Substitutions in a Minibinder for an Acyl-CoA Thioesterase

The target is an acyl-CoA thioesterase from the Bacteroidota/Chlorobiota group.

Target sequence: MSILNLKDFKHTVSIRVRTFDVDSQGIVHNMNYFKYYEVGRVEYRRNFGYKINKTGVFDDGLKVVVVRNEVDYISFAYLDDILNVHTRISWIKNSSFCFEQIITNQNNETVISRANGILVNLDSFNRPETLKEKFVNEIKSFENNLKILKND

Starting sequence of the 66-residue minibinder: GKKPNYVRIIVSWDEEAGRMKTGVIPLVAESDASADEDTGATDADAEWVDKSGPELHALLKEVFSN

All structures and effects on binding described here come from computation, and none is an experimental measurement.

We begin with D36, which sits in the binder's first helix and has no steady contact with the target. Does D36N leave binding intact? Yes, predicted binding is essentially untouched. The asparagine rests against the target's L4 and forms a backbone hydrogen bond to its R114, but these contacts seem to add little, and we stay with the starting design.

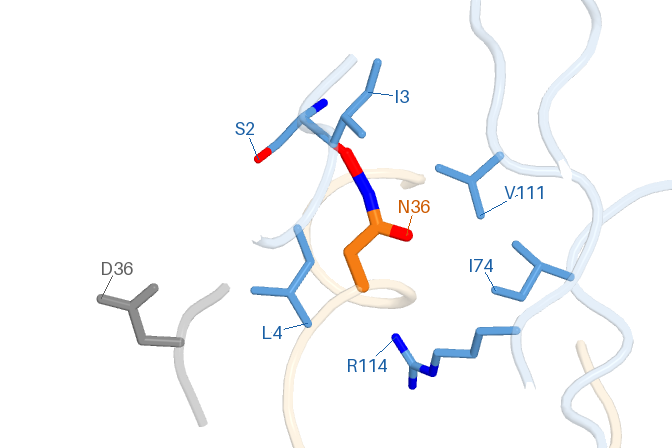
D36N near target L4 and R114, with the old binder laid onto the new pose, the old side chain in gray, the new one in orange and target residues in blue. Each close-up shows one of several predicted models, with close polar atoms joined by dashes; the text counts only contacts that most of the models share.

In the binder's second helix, L60 lies against the target's N30 and Y73. If you tried L60I, what would you anticipate? The prediction is an improvement, and this becomes the best design so far. Isoleucine touches the same residues and is similarly hydrophobic, so the gain probably comes from shape: branching nearer the backbone may fit this spot better.

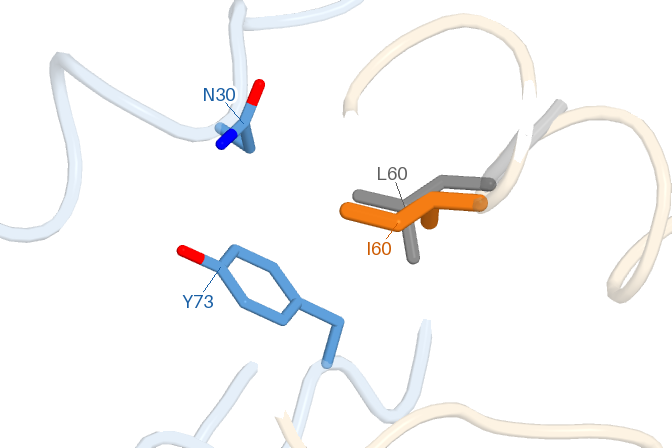
L60I beside target N30 and Y73.

On the binder's first strand, I9 pairs its backbone with target V71 and leans on target Y73. What happens if we go with I9S? Predicted binding gets weaker, so isoleucine stays. Serine keeps the backbone pairing and hydrogen-bonds to Y73, while some contacts shift elsewhere. A small polar group is apparently a poor exchange for hydrophobic bulk against that aromatic ring.

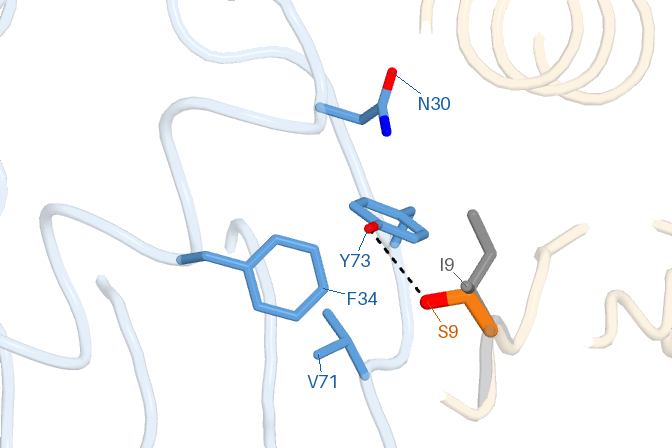
I9S with target N30, F34, V71 and Y73.

From the second helix, binder K61 makes a salt bridge with the target's D23, hydrogen-bonds to its Q25 and lies against its F76. Does K61N leave binding intact? No, it impairs predicted binding, and we keep lysine. Asparagine holds none of those contacts steadily, presumably because it lacks both the reach and the positive charge.

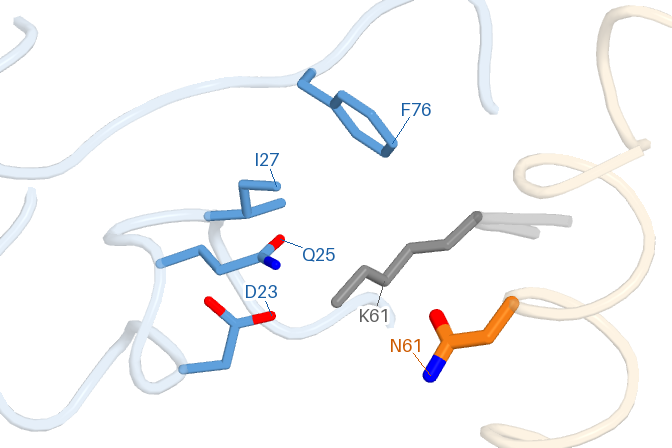
K61N with target D23, Q25, I27 and F76.

Binder V7, on the first strand, is hydrogen-bonded backbone to backbone with target Y73. What would you expect from V7F? A large decline is predicted, so valine remains. The backbone bond survives, and the contacts alone do not explain the loss. One possibility is that the bulky ring is hard to accommodate where the chains pair.

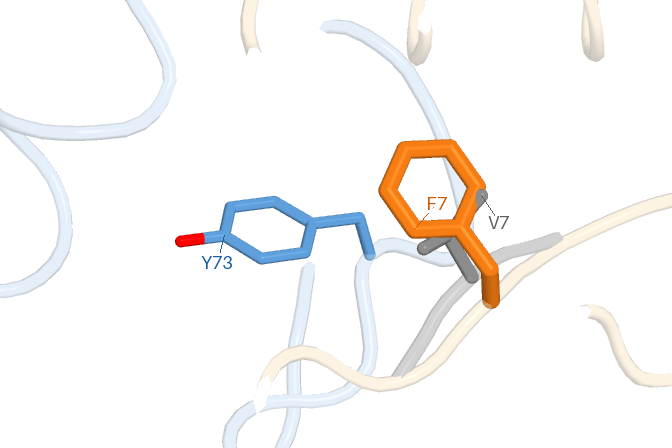
V7F beside target Y73.

Farther along that strand, S12 only grazes the target's V67 and R68. What happens to binding with S12Y? Nothing much in the prediction, and we keep serine. Tyrosine settles against R68, but binder I10 loses its own contact with that arginine, so one contact may simply replace another.

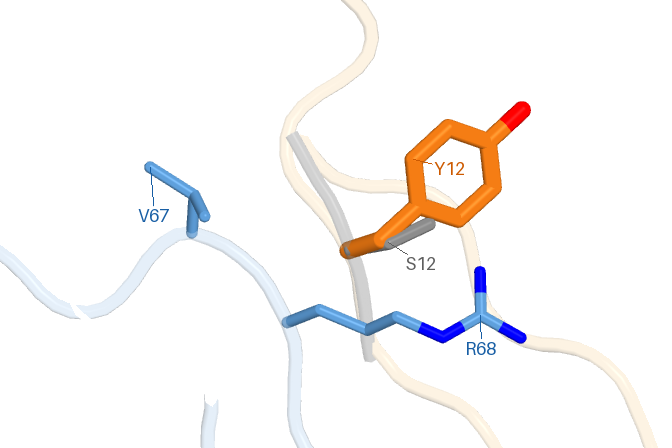
S12Y with target V67 and R68.

Next door, binder V11 touches target F34 and pairs its backbone with target N69. Does binding survive V11E? Yes, it is computed to be about the same, and valine stays. Glutamate preserves both interactions, although binder I10 again loses touch with target R68. This tolerance for a charge suggests that the backbone matters more here than the side chain.

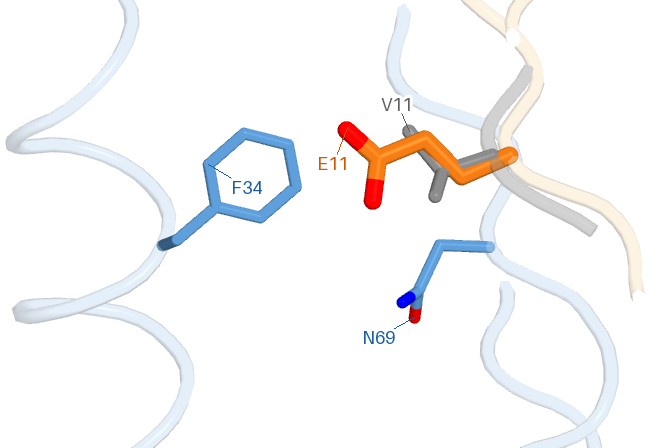
V11E with target F34 and N69.

In the binder's first helix, S34 brushes the target's I3 and L4. If you tried S34N, what would you anticipate? Essentially no change is predicted, and the substitution is set aside. Asparagine makes only glancing contact, now with target I74 and R114, so neither polar residue seems to contribute much.

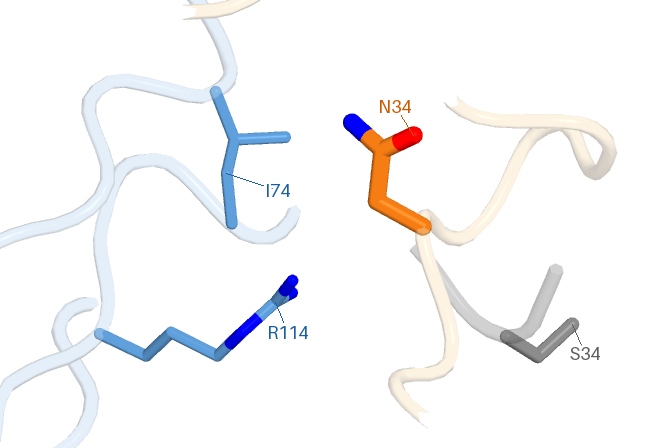
S34N near target I74 and R114, with the old binder laid onto the new pose.

L56, in the binder's second helix, has only faint contact with target N30. What happens if we go with L56K? Predicted binding gets far weaker, and leucine stays. The variant cannot be placed on the target with confidence, so there are no reliable new contacts to read. Leucine may support the binder's own fold or position this helix, a job for which a charged lysine would be poorly suited.

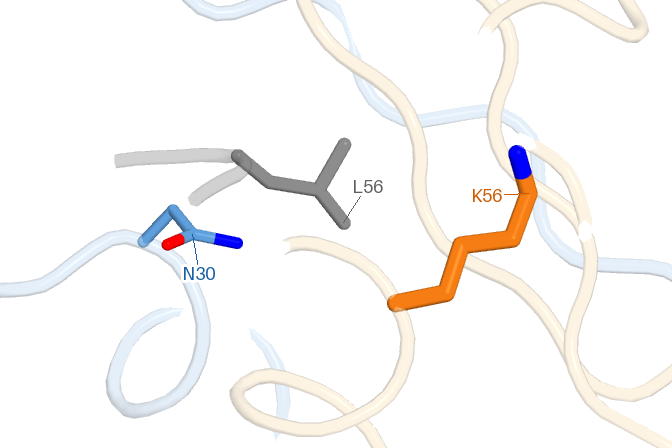
L56K near target N30, with the variant laid onto the earlier design's pose.

Return to binder V7 and its backbone bond with target Y73. Does V7A leave binding intact? No, modelled binding suffers, though less than with phenylalanine, and we retain valine. The backbone bond persists, and binder A35 even gains one to target R114. With both a larger and a smaller residue losing ground, valine's intermediate size and its preference for strands are plausible explanations.

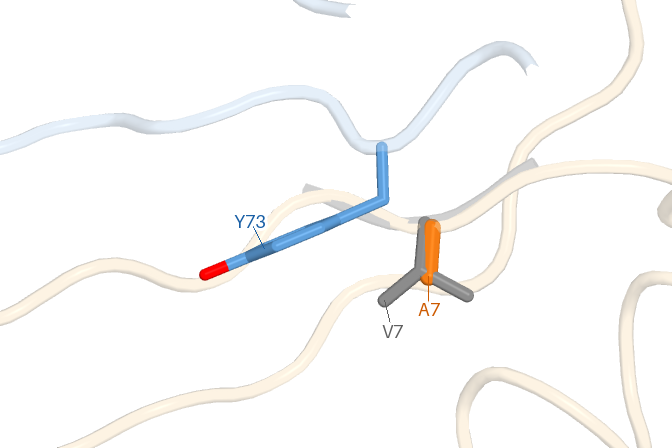
V7A beside target Y73.

P54, in the binder's second helix, makes no consistent contact with the target. What would you expect of P54D? Predicted binding improves, and the substitution joins L60I in the best design so far. Aspartate only just reaches target H29 at this step. A polar interaction with that histidine may help, as may freeing the helix from proline's constraints, but we cannot separate the two.

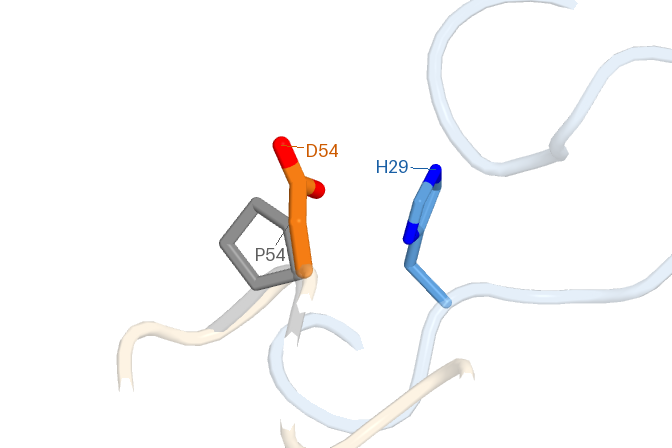
P54D beside target H29.

Binder D32, in the first helix, rests against target M1. What happens to binding with D32N? It is roughly unchanged in the prediction, so the substitution is not carried forward. Asparagine merely skims M1, which suggests that neither this contact nor the negative charge counts for much.

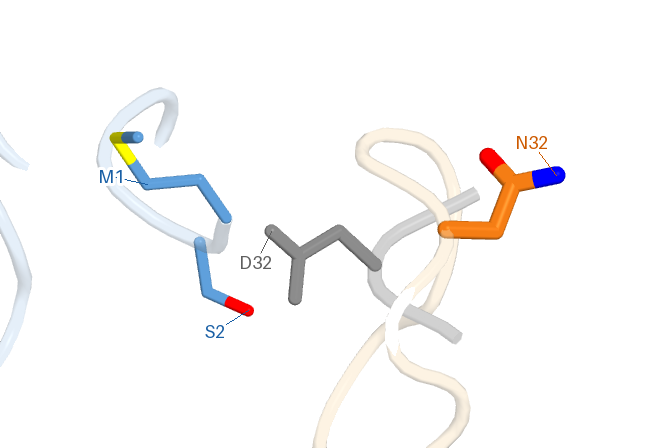
D32N with target M1 and S2.

On the first strand, binder R8 lies against target D72 and forms a salt bridge with it, but also sits near the like charge of target R114. Does R8V leave binding intact? No, it weakens predicted binding, and arginine stays. Valine hardly reaches target V71 and D72, although binder Y6 gains a hydrogen bond to D72. The salt bridge and packing appear to be worth more than any relief from repulsion.

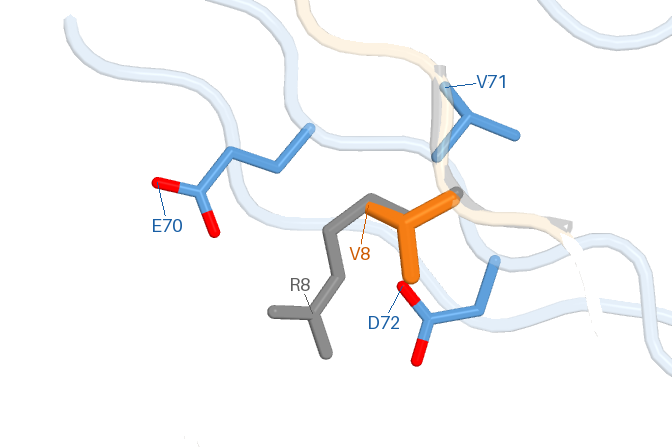
R8V with target E70, V71 and D72.

From a binder loop, D43 forms a salt bridge with target R68. If you tried D43S, what would you anticipate? The computed result is a large decline, so we keep aspartate. Serine is left with only marginal contact to R68. Losing the charge pair is the likely cause, a reminder that an important contact can come from a loop.

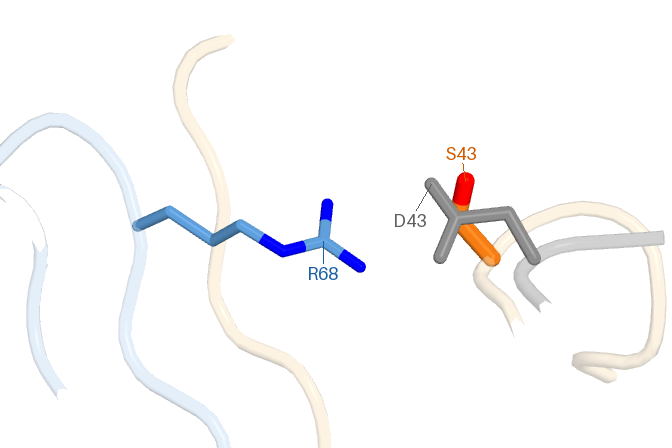
D43S beside target R68.

This step changes two binder residues: D32 in the first helix, which touches target M1, and F64 in the second, which lies across target Y73, I74, S75 and F76. What happens if we go with D32P and F64L together? Predicted binding improves, and both enter the best design so far.

Leucine covers the same target stretch as phenylalanine, while proline lightly touches target I74, S75 and V111. Binder A35 gains contact with target I74, and binder V11 loses contact with target F34. Leucine may fit more comfortably, or proline may reposition the first helix, but neither substitution can be credited alone.

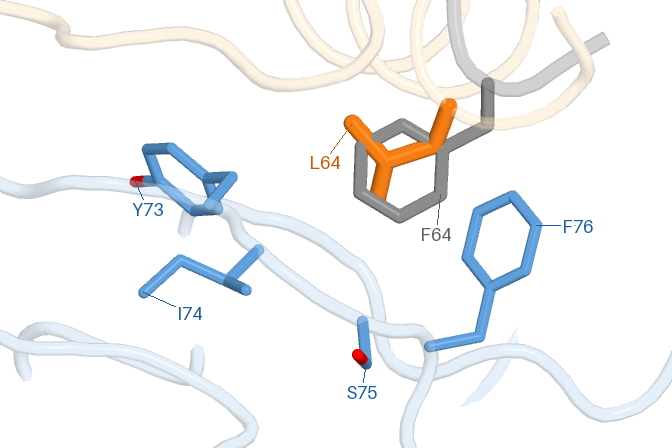
F64L with target Y73, I74, S75 and F76.

In the best design so far, binder D36 now touches target L4 and forms a salt bridge with target R114. Does D36M leave binding intact? Yes, and it improves predicted binding, so we carry it forward. Methionine gives up the salt bridge but nestles among target L4, I102, V111 and R114, with a backbone hydrogen bond to R114. Binder A35 loses its own bond to that arginine, while binder V7 gains packing against target Y73.

Asparagine also made the backbone bond, in an earlier design and without benefit. The gain therefore probably comes from methionine's long, flexible side chain reaching a largely hydrophobic patch.

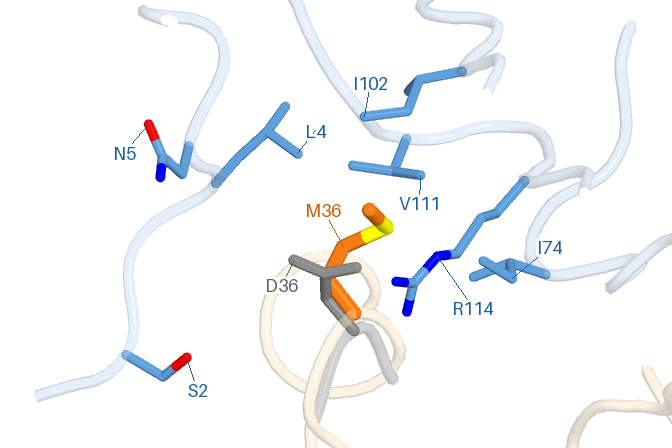
D36M among target L4, I102, V111 and R114.

Consider binder R8 again, still resting on target D72 and salt-bridged to it. What would you expect from R8H? A decline is predicted, and arginine stays. Histidine hydrogen-bonds to target E70 and D72 and leans on E70, while binder V7 loses its packing against target Y73. Histidine is shorter and mostly uncharged, so this result, like that for valine, suggests a need for a long, positive side chain.

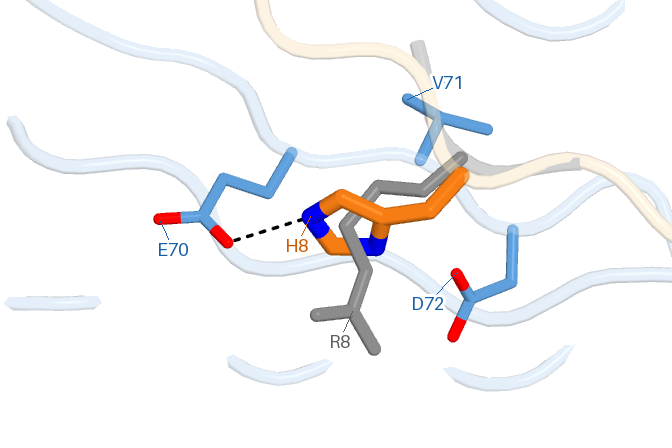
R8H with target E70, V71 and D72.

The best design overall carries D32P, D36M, P54D, L60I and F64L. It is predicted to bind far better than the start, and its interface is modelled with confidence.

Final sequence: GKKPNYVRIIVSWDEEAGRMKTGVIPLVAESPASAMEDTGATDADAEWVDKSGDELHALIKEVLSN

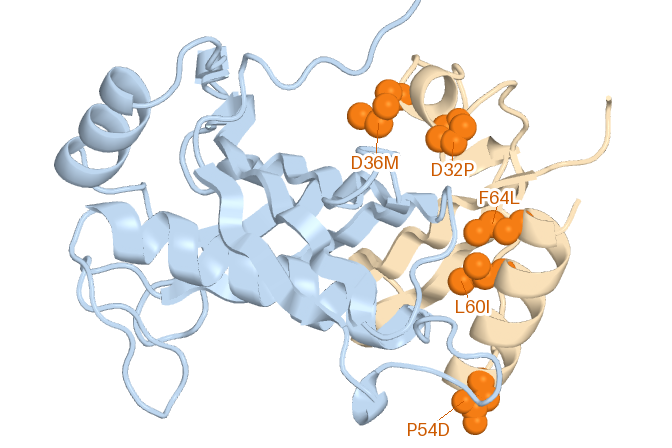
The whole final complex, with the target in pale blue, the binder in pale orange and the side chains that differ from the start as orange spheres.

So what does this target want from a binder? The predictions favor a strand whose V7, I9, V11 and W13 pair their backbones with the target's Y73, V71, N69 and V67. Along it, they prefer valine at binder position 7 and hydrophobic isoleucine at 9, while 11 and 12 tolerate the substitutions tried. They also favor complementary charges: binder R8 against target D72, binder D43 against target R68, and binder K61 against target D23.

In the helices, the predictions favor methionine at binder position 36 for the target's L4, I102 and V111, isoleucine at 60 for its N30 and Y73, and aspartate at 54, which hydrogen-bonds to target H29 in the final model. Proline at binder position 32 and leucine at 64 are supported only as a pair. Binder H57 engages target D23, H29 and N30, though no step tests it.

The changes to avoid, by these predictions, are removing the charge at binder positions 8, 43 or 61, making 7 much larger or smaller, making 9 small and polar, and putting lysine in place of L56, however little of the target that leucine appears to touch.